Side-chain changes in a nanobody modelled against a cyclic nucleotide-binding protein

Target, a cyclic nucleotide-binding domain-containing protein from Nitrospinota: MKKQYFKRGTKIIEEGTLSDCAYIIESGSVKVSKTTVNGEEQIISILQQNDIFGEMGMIDSLPRSANVVALEDCTVTVMTQDIFNSLSKHNPTALIPILKVLAKRLRKALEIIEGFENGKSSLA

Starting nanobody, numbered sequentially rather than by an antibody scheme: EVQLQASGGGLVQAGGSLRLSCAASRSIANIYFAGWYRQAPGKQRELVASIIGRDNLYYPDSVKGRFAISRDNAENTVYLQMNSLKPEDTAVYYCNTQRLRRGNFWGQGTQVTVSS

Backbone model:
């Protein structure tokens, strides 16, 4: 897989555009956000080393679901649709780390929603 | 309708510390994002600390280990502790909170000036 560099402030993914690749963060950090109907930014998450982004449109063939902007200089590994399809067919075990990252992200999102609605502060 | 009041800025010597406060006019128990940004003249606004939910923390490398964000839901306040301050930290600091269905709220800036 090829590596790519993004300078701080670069918009790597624009919501609503089409793409056939995902990115795995090797170094740096990115901000994931959506634009509200009022034109305001709503931050959904901040992703760091070993996180993946852009995967949903690659997997489900839908447009990019959020904006992604580099918060620091980033080095990423590019996963193209062809690479993803090849791994799914010939080495599906290589996808397990990606599934673990996505599962962890989902659990954090659910925790944030439920914890704030209940007003609870759960210590780790 | 949420008002955020940022305070705690000032002039400090390099190596010193400051604690910024961002007091909210309403409960912050249901916000999911709190963050501190800074902007120096002629520079882009930069996120320097954020907390999502209970303990999802972010700091850029430029401040990691020196800055700490926290929130106190009982006091309706978000804090930024800034230690080992450098002249490069000189900027106007802004706090921001976000709710899933109610949009963004921004505090007025508080000036931090770090002299060498």
């Amino acid at each position: 897989m090829k590596k790519q560099y993004f300078k701080r402030g670069t918009k790597i993914i624009e919501e609503g555009t089409l793409s056939d690749c995902a990115y795995i963060i090797e170094s740096g950090s990115v901000k994931v956000s959506k634009t509200t109907v009022n034109g305001e930014e709503q931050i959904i998450s901040i992703l760091q080393q070993n996180d993946i982004f852009g995967e949903m449109g690659m997997i489900d063939s839908l447009p990019r679901s959020a904006n992604v902007v580099a918060l620091e200089d980033c080095t990423v590994t590019v996963m193209t649709q062809d690479i993803f399809n090849s791994l799914s067919k010939h080495n599906p075990t290589a996808l397990i780390p990606i599934l673990k990252v996505l599962a962890k992200r989902l659990r954090k999102a659910l925790e944030i929603i439920e914890g704030f609605e209940n007003g609870k502060s759960s210590l780790a | 309708e949420v008002q955020l009041q940022a305070s705690g800025g000032g002039l400090v010597q390099a190596g010193g510390s400051l604690r910024l406060s961002c007091a909210a006019s309403r409960s912050i128990a249901n916000i999911y994002f709190a963050g501190w940004y800074r902007q120096a003249p002629g520079k882009q606004r930069e996120l320097v600390a954020s907390i999502i939910g209970r303990d999802n923390l972010y700091y850029p490398d430029s401040v990691k280990g020196r800055f700490a964000i926290s929130r106190d839901n009982a006091e309706n306040t978000v804090y930024l502790q800034m230690n080992s301050l450098k002249p490069e930290d000189t900027a106007v600091y802004y706090c921001n909170t976000q709710r899933l269905r109610r949009g963004n709220f921004w505090g007025q800036g508080t000036q931090v000036t770090v002299s060498s």

All structures and effects on binding described here were computed by structure prediction, and none was measured in a laboratory.

1. The modelled complex suggested that p.Tyr58Leu with p.Leu100Gln loosened binding relative to the starting design. In CDR2, the binder's Tyr58 had hydrogen-bonded to target Ser29 and Glu72 while resting against Ile46, Gln48 and Leu71, and leucine lacks both its hydroxyl and its broad ring. Leu100 in CDR3 had only grazed target Gln42. The variant could not be placed reliably, and both changes were dropped.

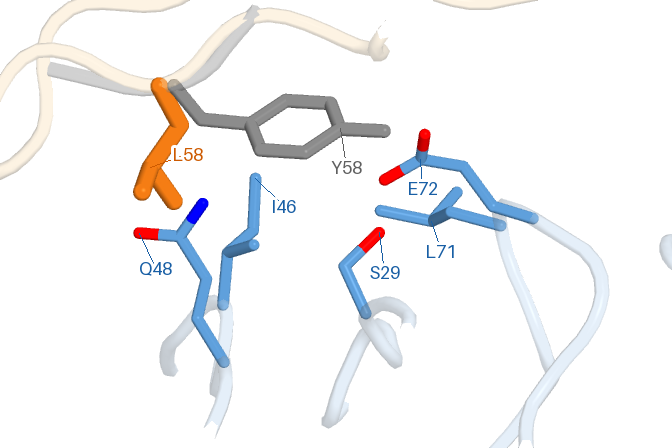
The p.Tyr58Leu change, overlaid on the earlier pose near target Ser29, Ile46 and Glu72, with the old side chain gray, the new one orange and target residues blue. Each close-up shows one of several predicted models, with close polar atoms joined by dashes; some don't hold up in repeat predictions, and the text doesn't count them.

2. The binder was altered by p.Arg54Thr and p.Gln98Tyr, and its predicted grip loosened. Its Arg54 in CDR2 had no lasting contact, whereas Gln98 in CDR3 lay against target Ile43 and hydrogen-bonded to its backbone. A rigid tyrosine may have been unable to reach that strand as the amide did, although the modelled pose was too uncertain to show this. Neither change was kept.

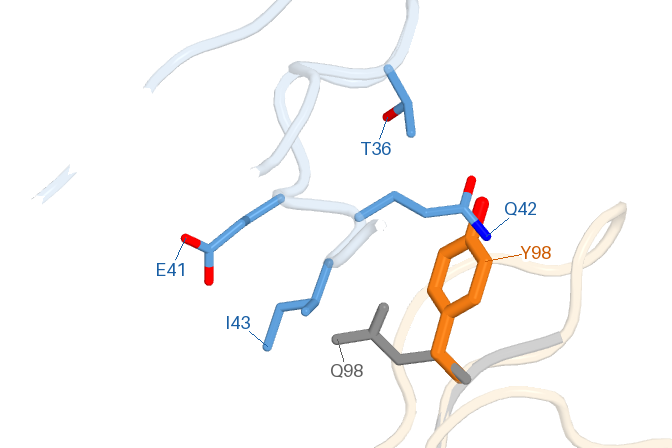
The p.Gln98Tyr change, overlaid on the earlier pose near target Glu41, Gln42 and Ile43.

3. The computed outcome of p.Tyr32Met with p.Arg54Leu was a less stable complex. The binder's Tyr32, in CDR1, had hydrogen-bonded to target Gln42 and the Ile43 backbone and leaned on Gln42 and Phe116, linking a strand to a helix. Methionine has no hydroxyl for such bonds, which made it a likelier cause than the change at the unengaged position 54. No dependable pose emerged, and the pair was discarded.

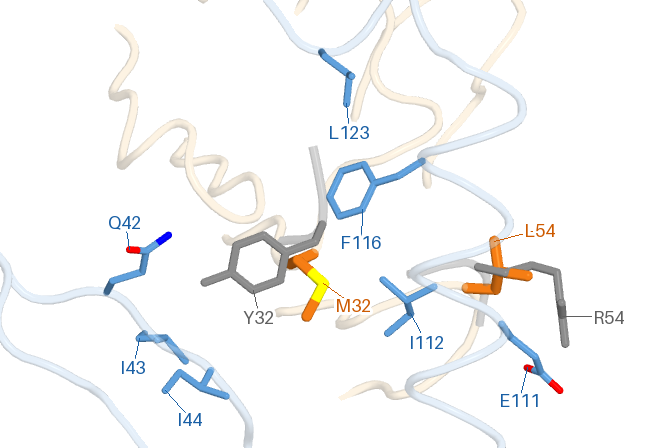
The p.Tyr32Met and p.Arg54Leu changes, with target Gln42, Ile43 and Phe116.

4. When p.Phe33Glu and p.Ile52Arg were put into the binder, predicted affinity fell. Its Phe33 in CDR1 had covered target Ile43, and Ile52 in CDR2 had sat against Ser45 on the same strand. Burying charges on this uncharged stretch would probably be costly, but the variant's placement was unresolved and the two effects could not be separated. The starting design remained the best so far.

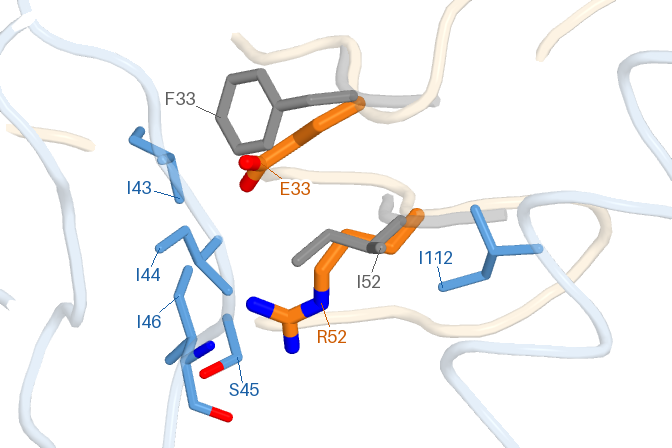
The p.Phe33Glu and p.Ile52Arg changes, overlaid on the earlier pose near target Ile43, Ser45 and Ile46.

5. The variant with p.Asn30His and p.Tyr32Val underperformed the best design so far in predicted binding. In CDR1, the binder's Asn30 had merely brushed target Phe116, so it had little to lose. Valine at position 32 is short and nonpolar, and presumably could not span the gap from target Gln42 to Phe116 as tyrosine had. The model found no secure arrangement, and both changes were set aside.

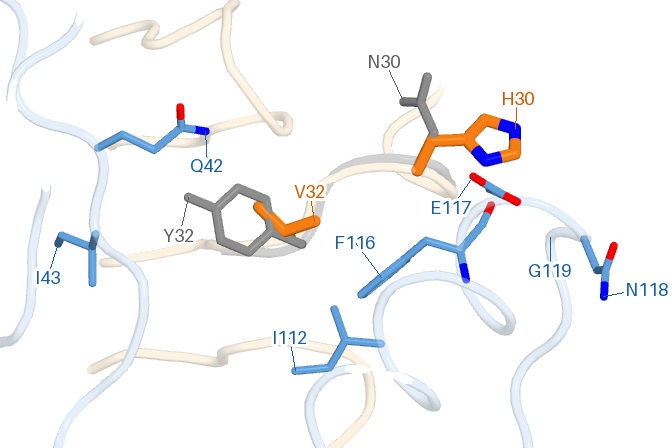
The p.Asn30His and p.Tyr32Val changes, overlaid on the earlier pose near target Gln42, Ile43 and Phe116.

6. For p.Tyr32Asp, the predictions pointed to a probable loss of affinity. Because the change was made alone, the loss could be assigned to binder position 32. Aspartate probably fell short of target Phe116 and could not donate a hydrogen bond to the Ile43 backbone. The complex had no well-defined geometry, and tyrosine was retained.

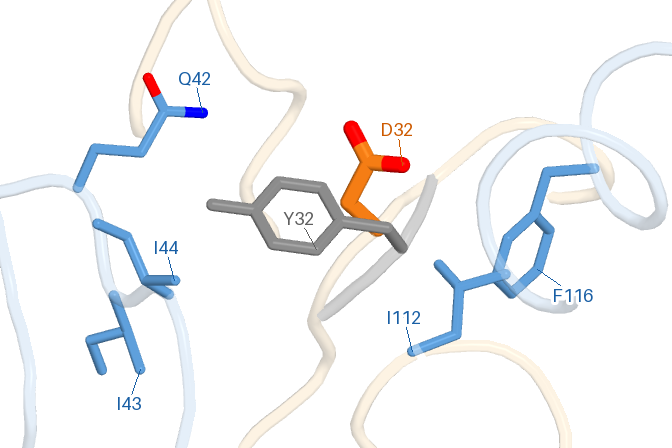
The p.Tyr32Asp change, overlaid on the earlier pose near target Gln42, Ile43 and Phe116.

7. Modelling suggested that p.Phe33Tyr with p.Tyr58Met weakened binding. The first change added a hydroxyl to the binder ring beside hydrophobic target Ile43, and the second removed the hydroxyl that had engaged target Ser29 and Glu72. Flexible methionine might also cover target Ile46 and Leu71 less well than a ring. With the pose in doubt, either change could have been responsible, and neither was adopted.

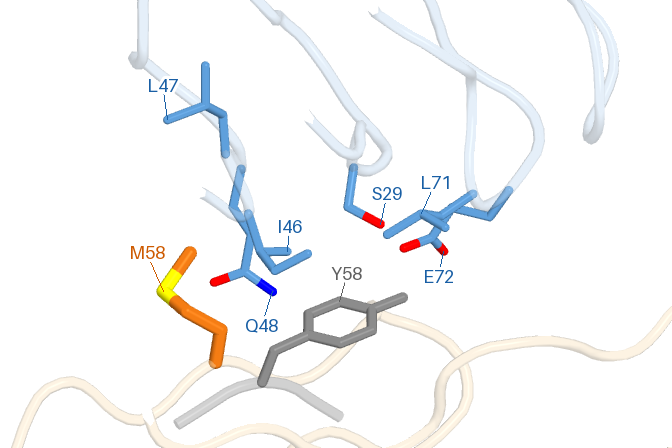
The p.Tyr58Met change, with target Ser29, Ile46, Leu71 and Glu72.

8. The binder received p.Tyr32Trp and p.Ser50Asp, and its modelled hold on the target slackened. Tryptophan kept position 32 aromatic, but it is bulkier and carries its hydrogen-bond donor in a different place. The binder's Ser50 in CDR2 had skimmed target Ile46, an unpromising neighbour for a carboxylate. These explanations remained inferences because no trustworthy pose was obtained, and the pair was abandoned.

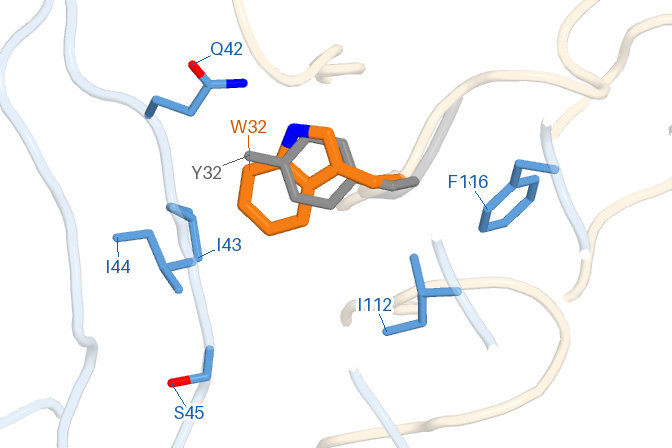
The p.Tyr32Trp change, overlaid on the earlier pose near target Gln42, Ile43 and Phe116.

9. The predicted outcome of p.Arg102Gly was a more stable complex. Neither arginine nor glycine at this CDR3 position of the binder contacted the target consistently, so direct contacts did not explain the gain. Elsewhere, the binder's framework residue Leu47 came to rest on target Leu71. Glycine may have let the loop settle more easily, and the variant became the best design so far.

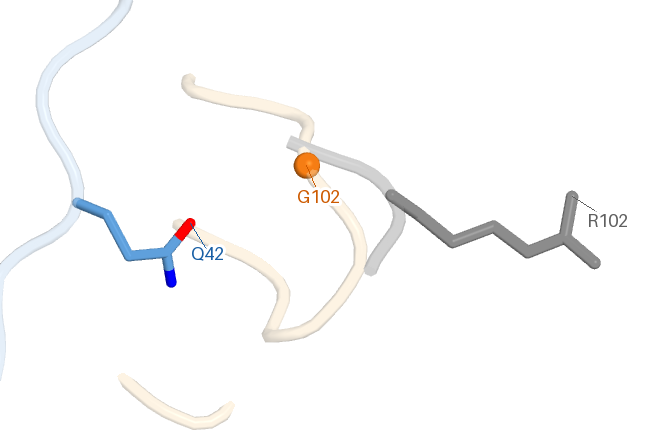
The p.Arg102Gly change, with target Gln42.

10. With p.Ala29Asn in the binder, predicted affinity held about level. Alanine at this CDR1 position had made glancing contact with target Lys120, and asparagine made equally faint contact with Gly119. The position appeared to lie at the rim, where an amide found no firm partner. The change was not carried forward.

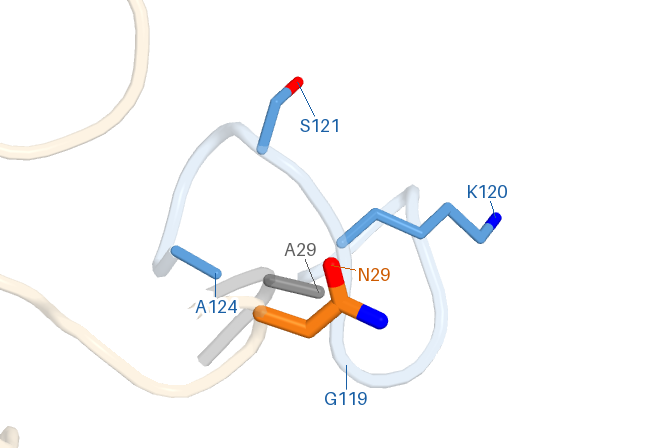
The p.Ala29Asn change, with target Gly119, Lys120 and Ser121.

11. The variant carrying p.Gly53Phe and p.Leu100Tyr was predicted to bind less well than the best design so far. The binder's Leu100 now lay against target Phe116, where a larger, more polar tyrosine may have fitted poorly. Gly53 had no regular contact, but a bulky replacement could have distorted CDR2. The variant's position on the target was uncertain, and both changes were rejected.

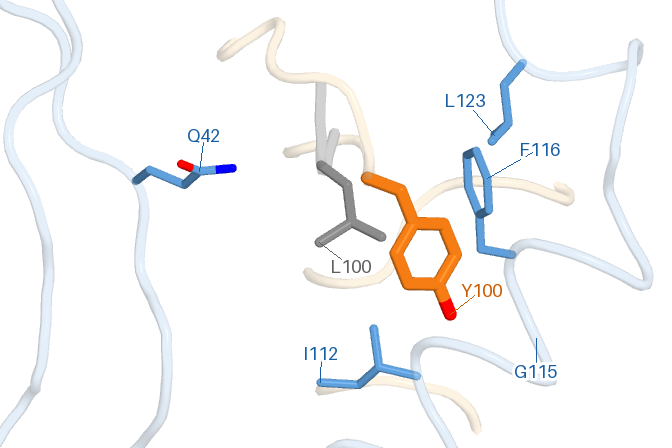
The p.Leu100Tyr change, with target Gln42, Ile112 and Phe116.

12. For p.Gly53Arg with p.Tyr58Leu, the likely result, as modelled, was a large loss of affinity. Leucine again removed the binder hydroxyl that had bonded to target Ser29 and Glu72, while arginine may have restricted the CDR2 backbone. No credible pose formed. Both changes were dropped, and their separate shares in the loss remained unknown.

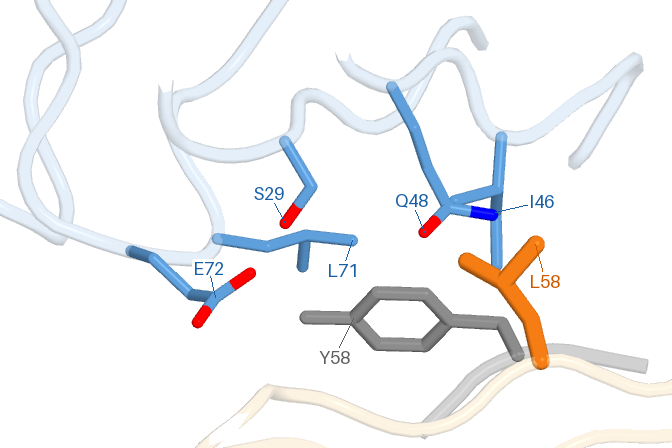
The p.Tyr58Leu change, overlaid on the earlier pose near target Ser29, Gln48, Leu71 and Glu72.

13. The modelled complex suggested that p.Tyr32Glu with p.Asn56Asp left binding about the same. The binder's Glu32 still met target Phe116 but gave up tyrosine's contacts with Gln42 and Ile43, including the backbone hydrogen bond. In CDR2, Asp56 settled against target Lys108, which asparagine had only grazed. Binder Gln98 gained contact with target Gln42, and binder Leu47 left target Leu71. An acid beside the lysine may have offset a loss at position 32, or glutamate's extra length may have suited that site better than aspartate had. Neither change was kept.

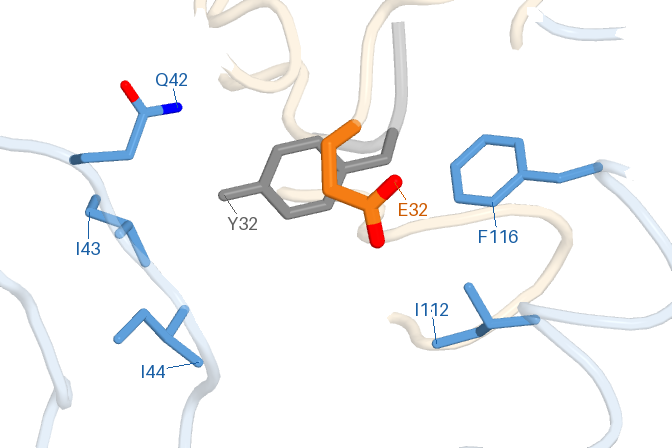
The p.Tyr32Glu change, with target Gln42, Ile43 and Phe116.

14. The binder was altered by p.Tyr32Phe and p.Phe33Leu, and its predicted grip loosened sharply. Phenylalanine at position 32 lacked the hydroxyl that had bonded to the backbone of target Ile43, and leucine at position 33 offered less surface to the same residue. Disturbing both contacts may explain how such conservative changes left the complex without a reliable pose. Both were discarded.

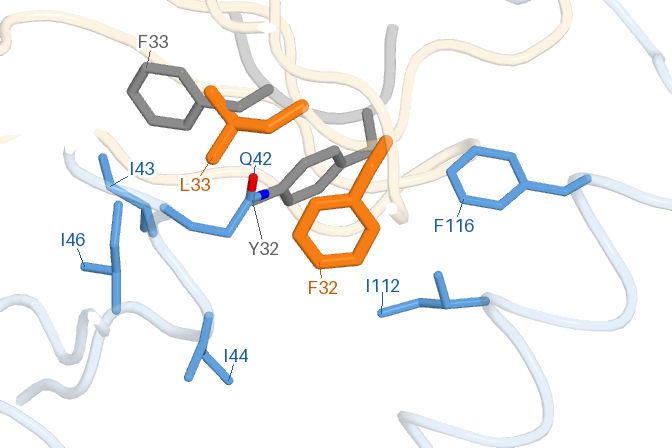
The p.Tyr32Phe and p.Phe33Leu changes, with target Gln42, Ile43 and Phe116.

15. The computed outcome of p.Leu100Ile with p.Asn104His was a destabilized complex. In CDR3, the binder's Leu100 had touched target Phe116, and Asn104 had hydrogen-bonded to the backbone of target Glu41. Isoleucine branches closer to the main chain and histidine presents its polar atoms differently, so either could have spoiled a close fit. The predicted arrangement was ambiguous, and the pair was not retained.

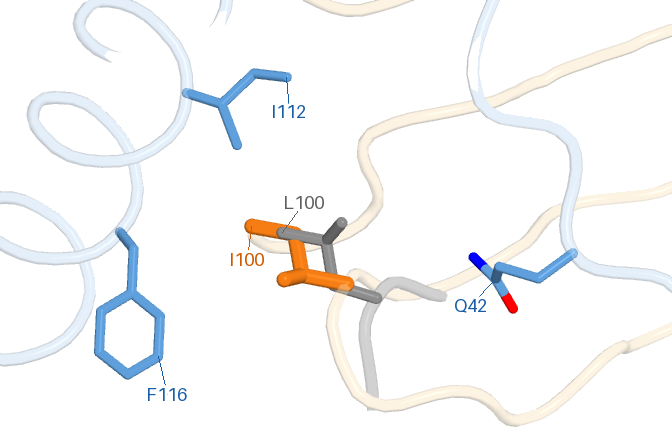
The p.Leu100Ile change, with target Gln42, Ile112 and Phe116.

16. When p.Tyr32Leu and p.Gly103Ile were introduced, predicted affinity fell steeply. Leucine could not supply the hydrogen bond from binder position 32 to target Ile43. The binder's Gly103 in CDR3 had passed lightly by target Glu40, where a branched hydrophobic residue may have crowded the acid or stiffened the loop. The model settled on no clear pose, and both changes were dropped.

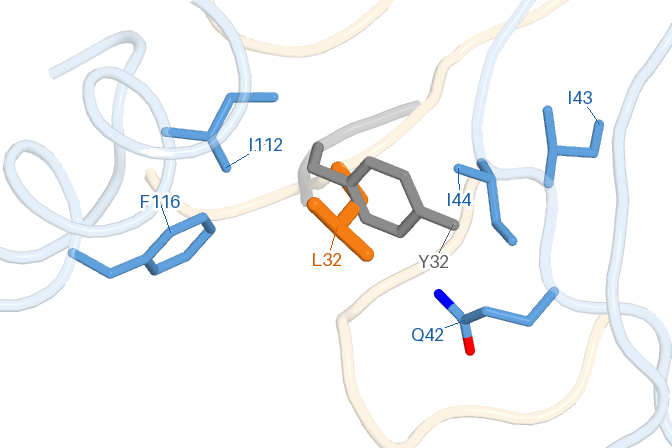
The p.Tyr32Leu change, overlaid on the earlier pose near target Ile43, Ile112 and Phe116.

17. The variant with p.Leu100Asn and p.Gly102Met trailed the best design so far in predicted binding. Asparagine replaced the binder's hydrophobic contact with target Phe116 by a polar group. Methionine restored a long side chain at position 102, where removing one had helped in round 9. Both were plausible causes, but the pose was indeterminate, and neither change was taken further.

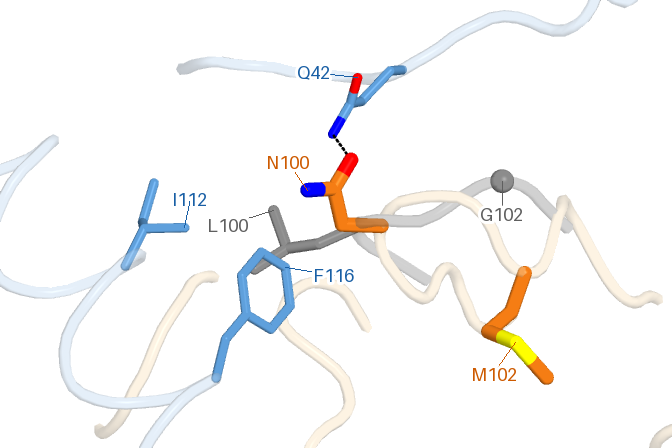
The p.Leu100Asn and p.Gly102Met changes, with target Gln42, Ile112 and Phe116.

18. For p.Asn30Arg with p.Ile52Leu, the predictions pointed to a probable gain in affinity. The binder's Ile52 had by now only faint contacts with target residues 43 to 46 and Ile112, whereas leucine sat firmly against Ser45, perhaps because its branch lies farther out. Arg30 found no steady partner, losing asparagine's light touches on target Phe116, Lys120 and Ser121. Binder Asn104 also gained contact with target Glu40. The changes were carried forward together, and neither could be credited alone.

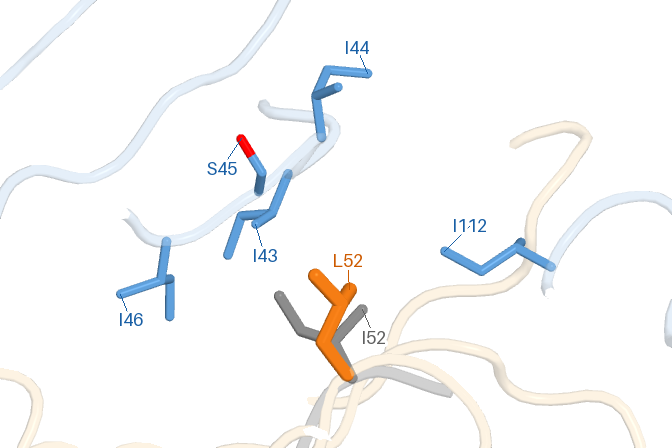
The p.Ile52Leu change, with target Ile43, Ser45 and Ile112.

19. Modelling suggested that p.Ile31Tyr with p.Asn56Asp tightened binding greatly. In CDR1, the binder's Tyr31 just reached target Phe116, where isoleucine had made no lasting contact, and Asp56 again closed on target Lys108. Binder Tyr32 and Leu52 both gained contact with target Ile112, while binder Leu100 met target Glu117 and lost a backbone hydrogen bond to Gln42. The nanobody appeared to sit closer to the target's helix, plausibly helped by charge attraction, although neither change was tested alone. Both were kept.

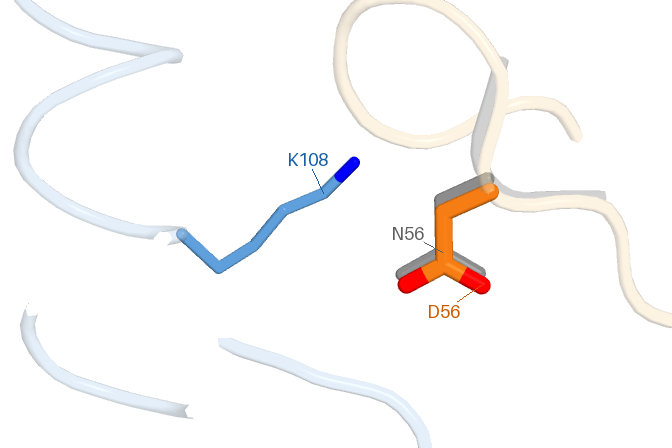
The p.Asn56Asp change, with target Lys108.

The best design overall combined p.Asn30Arg, p.Ile31Tyr, p.Ile52Leu, p.Asn56Asp and p.Arg102Gly. It was predicted to bind far better than the starting design, with a confidently modelled interface.

Final nanobody: EVQLQASGGGLVQAGGSLRLSCAASRSIARYYFAGWYRQAPGKQRELVASILGRDDLYYPDSVKGRFAISRDNAENTVYLQMNSLKPEDTAVYYCNTQRLRGGNFWGQGTQVTVSS

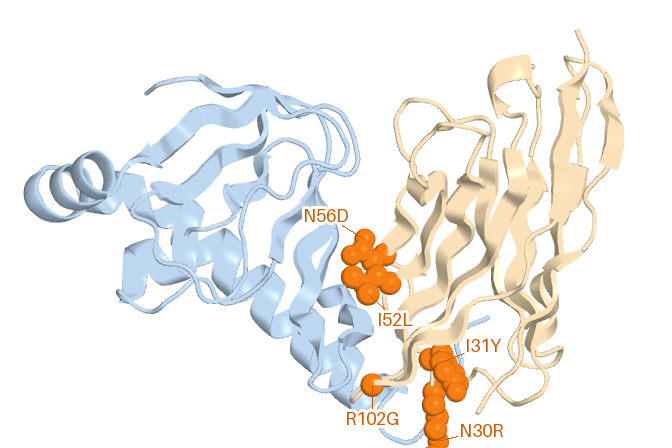
The whole final complex, with the target pale blue, the binder pale orange and side chains that differ from the start as orange spheres.

The predictions favoured a binder that gripped the target's Glu40 to Ile46 strand and the neighbouring helix together. Along the strand, binder Tyr32, Gln98 and Asn104 supplied polar groups to the target backbone, while Phe33 and Leu52 provided nonpolar cover for target Ile43 and Ser45. Binder Tyr58 offered a ring to target Ile46 and Leu71 and a hydroxyl to Ser29 and Glu72.

On the helix, target Ile112, Ile113 and Phe116 were best served by hydrophobic surface, chiefly from binder Leu100 and Tyr32. Complementary charges flanked this patch in the final model: binder Asp55 formed a salt bridge with target Lys108, with Asp56 alongside, and binder Arg101 formed one with target Glu117. Binder Arg30 reached target Asn118 and Gly119, and glycine was preferred at binder position 102.

The predictions argued against shortening Tyr32, removing the hydroxyl from either interface tyrosine at 32 or 58, replacing Leu100, placing charges against the middle of the strand, or enlarging Gly53 and Gly103. Most of these warnings came from paired changes and were therefore provisional, and the tolerance of Glu32 alongside Asp56 showed that the preference for tyrosine there was not absolute.